The target is protein Mb1300c from Mycobacterium bovis.

Target sequence: ADVYGAIAYSGNGSWGRSWDYPTRAAAEATAVKSCGYSDCKVLTSFTACGAVAANDRAYQGGVGPTLAAAMKDALTKLGGGYIDTWACN

Starting antibody Fv, numbered sequentially along each chain: VH: QVQLVQSGAEVKKPGASVKVSCKAFGYTFTGYFIHWVRQAPGQGLEWVGWINARNGSTKYAQKFQGRVTMTRDTSISTAYMELSRLRSDDTAVYYCARQRRRGSNRAFDVWGQGTMVTVSS VL: DIQMTQSPSSVSASVGDRVTIACRASQDIIDGLNWYQQRPGKAPQLLIYAASNLQSGVPSRFSGSGSGTDFTLTINSLQPEDFATYYCQQFLMKHFTFGGGTKLEIK

Predicted structure:
Amino acid sequence: ADVYGAIAYSGNGSWGRSWDYPTRAAAEATAVKSCGYSDCKVLTSFTACGAVAANDRAYQGGVGPTLAAAMKDALTKLGGGYIDTWACN
Amino acid sequence: QVQLVQSGAEVKKPGASVKVSCKAFGYTFTGYFIHWVRQAPGQGLEWVGWINARNGSTKYAQKFQGRVTMTRDTSISTAYMELSRLRSDDTAVYYCARQRRRGSNRAFDVWGQGTMVTVSS
Amino acid sequence: DIQMTQSPSSVSASVGDRVTIACRASQDIIDGLNWYQQRPGKAPQLLIYAASNLQSGVPSRFSGSGSGTDFTLTINSLQPEDFATYYCQQFLMKHFTFGGGTKLEIK
């Protein structure tokens, strides 16, 4: 795929997203800048869709070729929870 | 037996605040989220937000952000919802409902009886 | 937020009938859908969780199916106590939205 996106999170629950960027580095940098805190880090970096699952303790990123796949990936890695944020190119 | 018992009906004027309580019986209160759902007369169900009974963290629906505060007191197994700057369209029955914090069934399996809040000038 | 659209808004049926109620999500929610029953003047009660799982104590004449964006609730052999309003709810994504409801009335 020729386009990239990312989602970044702070430990305080703030987040940023990016999509349709020409490079992974640009997508990730944009997501971190949009997140807006010094502890923001990329949780998912994707060519199709990404999602972030959350529960009462943690956040976990996922990726997939469809939104449903990305959400499943995030929820599986977290072990449950709900979807807090997502993006697709 | 598991149940949630809510405080009684309230009549308020526009601009006031209301605080509704939801007391849990028959289960481990801190094992659940408490959700608040409202229903205007003749209308459907509208999710307001939730509180984690264990640690007090909250999430609110966007339309209530800034006007709703949810709290809880674990010593008496009670959750509260306070809604400020009341308007006539806040007139509704307000329900609390529990959701298991962990496990596969994360639906709202037990609901309180509802609290009617009427906002009229 | 995800919009949940229920259809029909009301349906009339007779005892013994089979009734289906539809719920559509504005985006893919996998199996993250619950169904609730609400009798007039009463709190909602859980029927089906995660699209197809029957809640303990709910009669087997209720069933749920679907995934993705299109879901159905089916009531086989309708009983007098089943005349109520039914709501779907997505629970996968935050802000846990409800459908607009389907009122089931006796013919």

All structures and outcomes here are model predictions, untested by experiment.

Q: The starting design has no reliable pose, so its residues have no assignable contacts. What comes of light-chain I30→L in CDR-L1, with L92→V and K94→P in CDR-L3?

A: The candidate ranks just as poorly, and the start remains the running best. The model still cannot place the antibody, leaving no contacts to interpret.

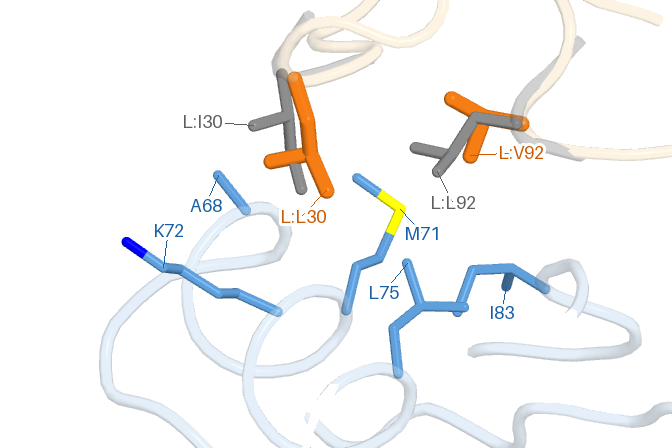
Light-chain I30→L and L92→V, with old side chains gray, new ones orange, and target A68, M71, K72, L75 and I83 blue. Each close-up shows one of several predicted models, with close polar atoms joined by dashes; the text follows the consensus of the predictions, so the two can differ.

Q: Two heavy-chain arginines likewise lack defined partners. What about R54→Q in CDR-H2 and R102→W in CDR-H3?

A: The predicted effect is neutral, and both swaps are dropped. Trading two positive charges for an amide and an aromatic ring leaves the pose unresolved.

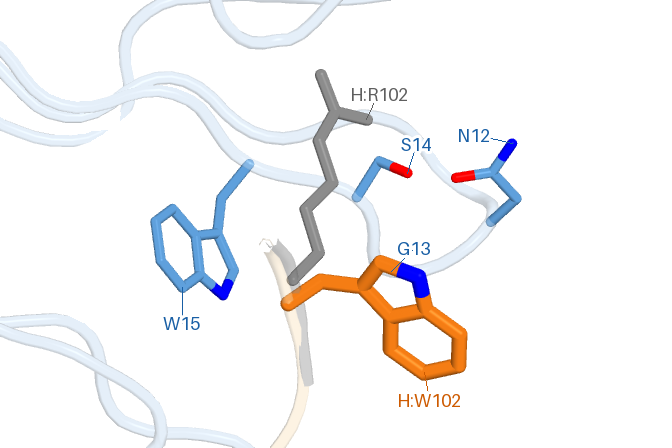
Heavy-chain R102→W with target N12, G13, S14 and W15, the old binder superimposed on the new pose.

Q: Heavy-chain G103→E and S104→V enlarge two small CDR-H3 residues, also without defined partners. How does this candidate fare?

A: It ranks higher and becomes the running best. A pose emerges in which heavy-chain V104 rests against target G80 and heavy-chain E103 grazes target G81. Glycines leave their backbone exposed, so this target loop may offer valine a close fit, though neither swap can be credited alone.

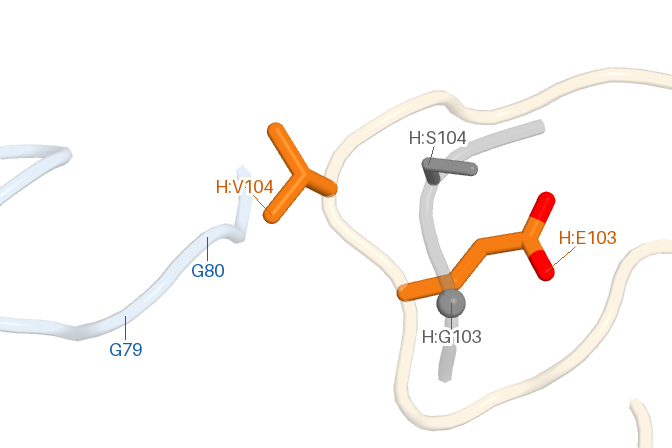
Heavy-chain S104→V and G103→E with target G79 and G80.

Q: Heavy-chain F33 lies against target D56. Light-chain L92 contacts target M71 and I83, sharing a backbone hydrogen bond with the latter, while light-chain K94 leans on target Y82 and forms a salt bridge with target D84. What follows from heavy-chain F33→Y with light-chain L92→V and K94→P?

A: The calculation strongly disfavors the candidate, which has no dependable pose. Proline removes the charge pairing and restricts the backbone, a plausible cause that three simultaneous swaps cannot establish.

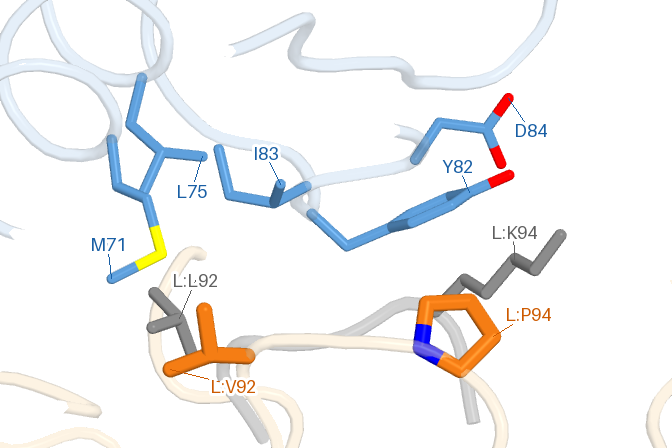
Light-chain L92→V and K94→P with target M71, L75, Y82, I83 and D84.

Q: In CDR-H2, heavy-chain W50 has no lasting contact and N55 only brushes target D56. What if heavy-chain W50→Y and N55→Y accompany light-chain K94→M, which replaces the partner of target Y82 and D84?

A: The predicted effect is strongly negative, so the running best stands. The antibody's placement becomes uncertain. Methionine has roughly lysine's reach but cannot form its salt bridge, which may contribute alongside the two new tyrosines.

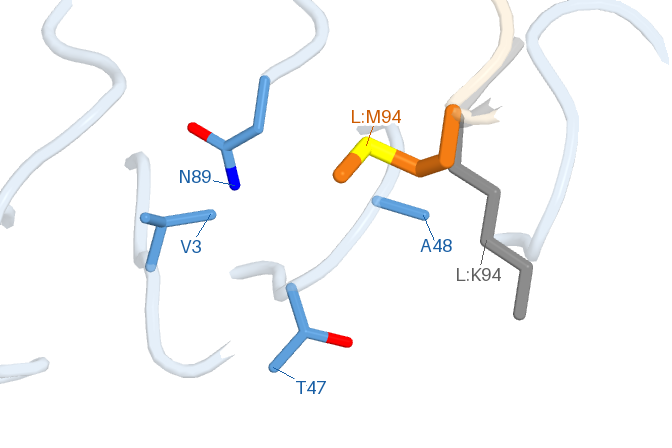
Light-chain K94→M with target V3, T47, A48 and N89, the old binder overlaid on the new pose.

Q: Heavy-chain N55 brushes target D56, light-chain I30 rests on target K72, and light-chain H95 has no consistent partner. What do heavy-chain N55→K and light-chain I30→L and H95→P do?

A: They are predicted to boost binding, and all three carry forward. Light-chain L30 spans A68, M71 and K72 on the target helix, heavy-chain K55 hydrogen-bonds to the backbone of target D56, and light-chain P95 makes no lasting contact. Heavy-chain W50 now meets target Y82. Meanwhile, heavy-chain F33 and N52 lose their packing and hydrogen bond, respectively, with target D56, and heavy-chain R101 parts from the similarly charged target R57. Broader nonpolar coverage of the helix may help, as may the new hydrogen bond and reduced repulsion.

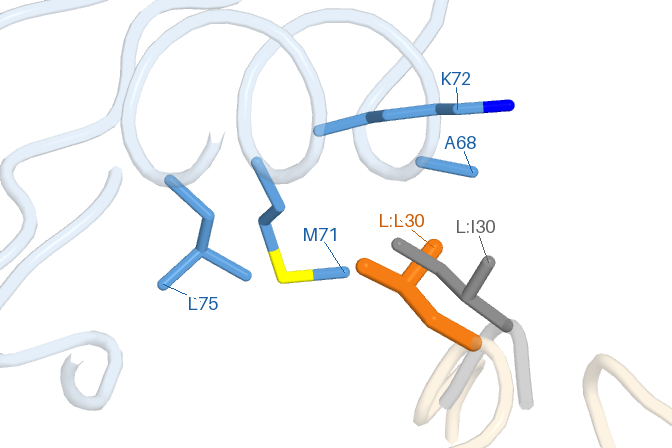
Light-chain I30→L with target A68, M71, K72 and L75.

Q: Heavy-chain R102 and light-chain D31 have no stable contacts, whereas light-chain K94 now hydrogen-bonds to target Y82 and pairs with target D84. How does heavy-chain R102→E with light-chain D31→G and K94→P compare?

A: It ranks lower and is set aside. The new glutamate and glycine remain unengaged, and the proline only skims target I83. Heavy-chain F33, N52 and K59 pick up target Y82, D56 and D84, respectively, but these contacts may not make up for those lost.

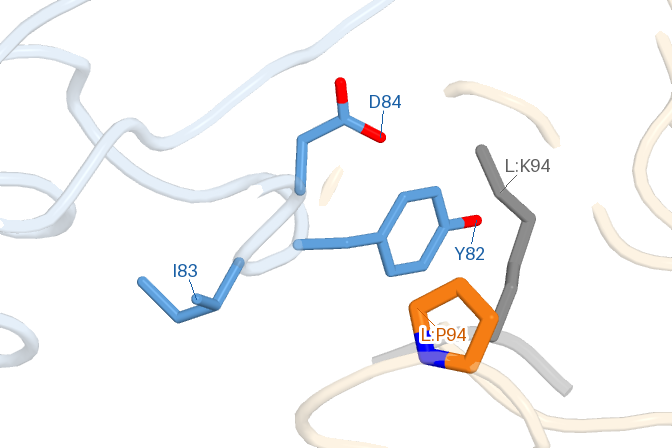
Light-chain K94→P with target Y82, I83 and D84.

Q: Heavy-chain W50 sits on target Y82, heavy-chain K55 bonds to the backbone of target D56, and light-chain L92 contacts target M71 and I83. What is the effect of heavy-chain W50→M and K55→F plus light-chain L92→W?

A: By the model, this candidate is far less likely to bind, and it is discarded. No clear pose survives. Phenylalanine's side chain cannot donate lysine's hydrogen bond, methionine lacks an aromatic face, and tryptophan may crowd the backbone pairing at target I83. Any of these could contribute.

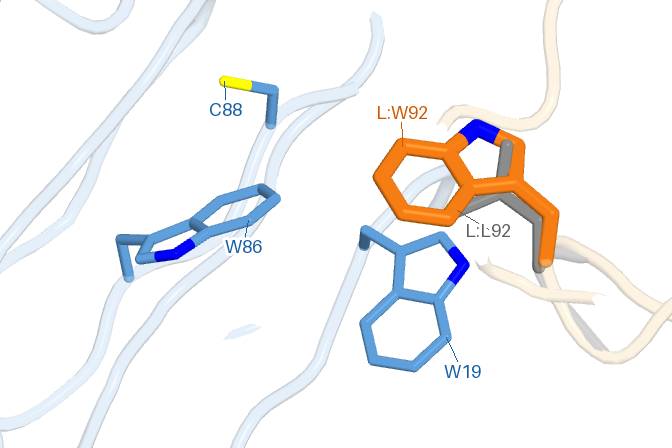
Light-chain L92→W with target W19, W86 and C88, the old binder aligned to the new pose.

Q: Heavy-chain W50 contacts target Y82, heavy-chain E103 skims target G79 to G81, and light-chain K94 engages target Y82 and D84. What happens with heavy-chain W50→K and E103→Q and light-chain K94→R?

A: The ranking hardly moves, and the running best stays. Light-chain R94 keeps both the hydrogen bond and the salt bridge, heavy-chain K50 hydrogen-bonds to target Y82, and heavy-chain Q103 has no regular partner. Heavy-chain R101 again approaches target R57. Arginine seems able to stand in for lysine, although offsetting effects are possible.

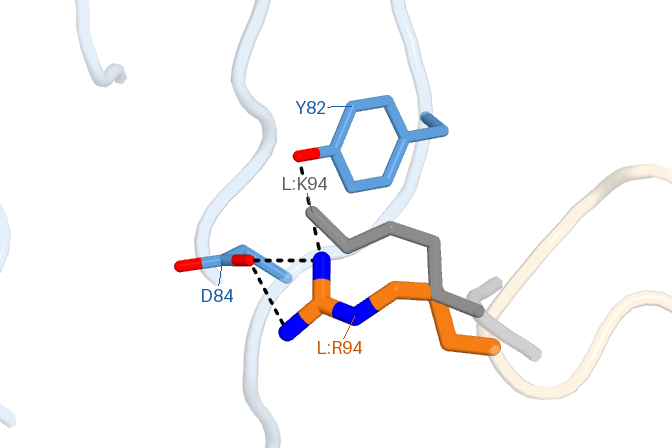
Light-chain K94→R with target Y82 and D84.

Q: Light-chain L92 covers target M71 and I83, and light-chain M93 covers target I83 and W86. Where do L92→V and M93→Y lead?

A: The pair is predicted to diminish binding sharply and is not kept. The model no longer settles on a pose. A rigid, polar-tipped tyrosine may suit this hydrophobic patch less well than flexible methionine, but its effect is not isolated.

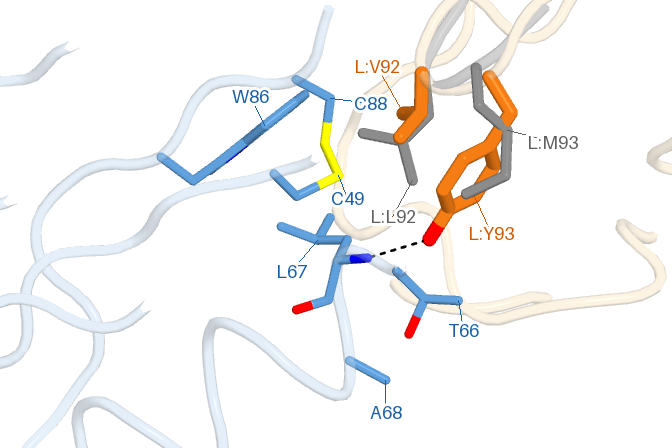
Light-chain L92→V and M93→Y with target C49, T66, L67, A68, W86 and C88, the old binder superimposed on the new pose.

Q: Light-chain M93 lies on target I83 and W86, and light-chain K94 bonds to target Y82 and D84. How are M93→F and K94→F judged?

A: The candidate ranks far lower and is dropped. Light-chain F93 contacts target M71 and I83 but misses W86, while light-chain F94 rests on target Y82 with neither polar interaction. Heavy-chain W50 leaves target Y82, and heavy-chain K55 and R101 lose their bonds to target D56, although heavy-chain N52 gains one. Heavy-chain K55 also presses against positively charged target R57. The two rings may shift the whole interface.

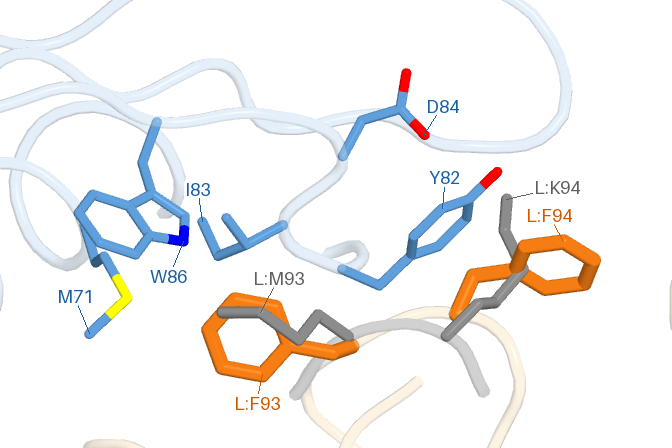
Light-chain M93→F and K94→F with target M71, Y82, I83, D84 and W86.

Q: Light-chain Q27 lightly contacts target L67 and W86, and light-chain K94 still engages target Y82 and D84. What results from Q27→L and K94→Y?

A: Predicted binding is about the same, so neither swap is adopted. Light-chain L27 settles on target L67 and light-chain Y94 on target Y82, which heavy-chain W50 leaves. Heavy-chain R102 pairs with target D56, heavy-chain R106 meets target G81, and heavy-chain R54 nears the like-charged target R57. The salt bridge to target D84 thus appears dispensable here, perhaps because the new contacts compensate.

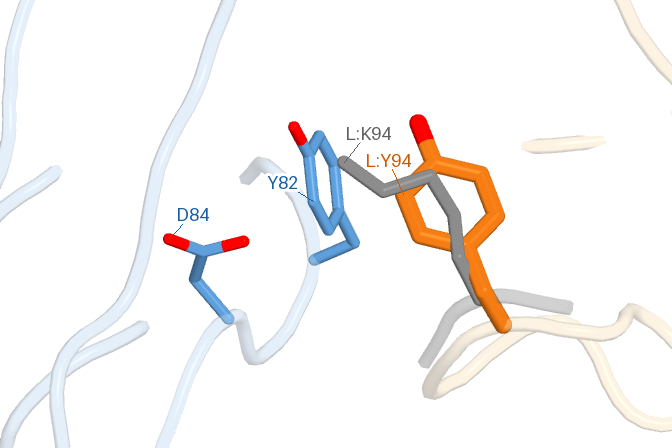
Light-chain K94→Y with target Y82 and D84.

Q: Light-chain L92→I reshapes the side chain on target M71 and I83, while light-chain K94→G removes the one reaching target Y82 and D84. What does the model predict?

A: The predicted effect is negative, leaving the running best in place. Light-chain I92 keeps the backbone hydrogen bond to target I83 but loses its packing, and light-chain G94 merely grazes that residue. Heavy-chain N52 and K59 gain bonds to target D56 and D84, respectively. Sparser CDR-L3 contact and glycine's flexibility probably outweigh those gains.

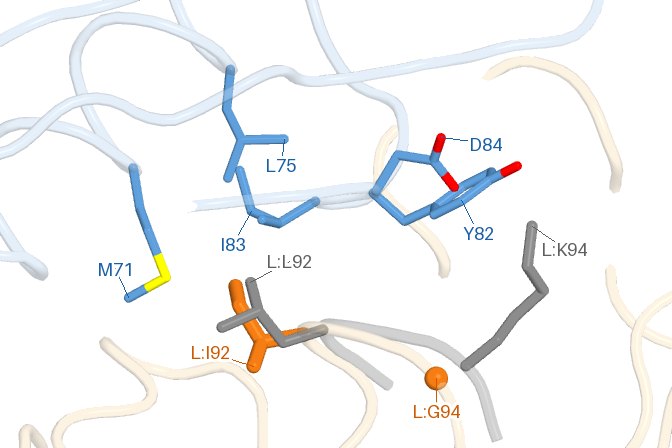
Light-chain L92→I and K94→G with target M71, L75, Y82, I83 and D84.

Q: Heavy-chain F33 just reaches target D56, light-chain F91 has no persistent contact, and light-chain L92 lies on target M71 and I83. How does heavy-chain F33→Y with light-chain F91→V and L92→V perform?

A: The calculation favors it, making it the running best. Light-chain V92 gives up target M71 but keeps its packing and backbone bond with target I83. Light-chain V91 stays unengaged, heavy-chain Y33 brushes target N55 and D56, and heavy-chain R102 gains a salt bridge to target D56. That bridge may help, since the swapped residues' own contacts explain little. Heavy-chain F33→Y and light-chain L92→V also appear in much lower-ranked candidates, suggesting that those losses depend on the accompanying residues.

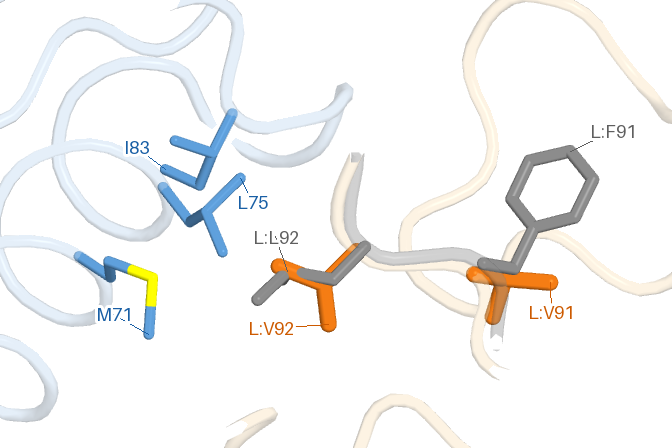
Light-chain L92→V and F91→V with target M71, L75 and I83.

This candidate is the overall best and ranks far higher than the start, with moderate confidence in its predicted interface. It carries heavy-chain F33→Y, N55→K, G103→E and S104→V, and light-chain I30→L, F91→V, L92→V and H95→P.

Final design: VH: QVQLVQSGAEVKKPGASVKVSCKAFGYTFTGYYIHWVRQAPGQGLEWVGWINARKGSTKYAQKFQGRVTMTRDTSISTAYMELSRLRSDDTAVYYCARQRRREVNRAFDVWGQGTMVTVSS VL: DIQMTQSPSSVSASVGDRVTIACRASQDILDGLNWYQQRPGKAPQLLIYAASNLQSGVPSRFSGSGSGTDFTLTINSLQPEDFATYYCQQVVMKPFTFGGGTKLEIK

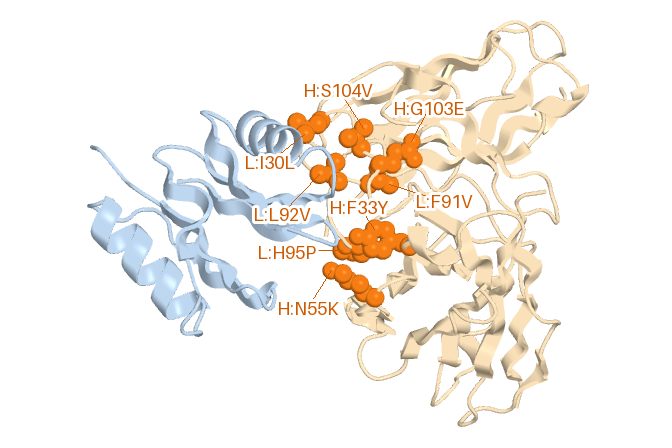
The whole final complex, with the target pale blue, the binder pale orange and side chains that differ from the start as orange spheres.

The predictions favor a binder that lays CDR-L3 along the target strand from Y82 to W86. At light-chain 92, valine or leucine fits against target I83 while the backbones hydrogen-bond. Methionine at light-chain 93 covers target I83 and W86, and leucine at light-chain 30 covers the target helix at A68, M71 and K72, with light-chain D28 alongside. Light-chain 94 does best engaging target Y82 through a long, polar-tipped side chain: lysine or arginine, which also pair with target D84, or possibly tyrosine. The aromatic rings of heavy-chain W50 and light-chain F96 pack against the same target Y82.

On the target's loops, the model favors positive charges and hydrogen-bond donors: heavy-chain K55, R101 and R102 around target D56, despite neighboring R57, and heavy-chain R106 at the backbone of target G81. The swaps to avoid, all judged only in combinations, are aromatic residues at light-chain 92 or 93 and heavy-chain 55, and proline, glycine, methionine or phenylalanine at light-chain 94.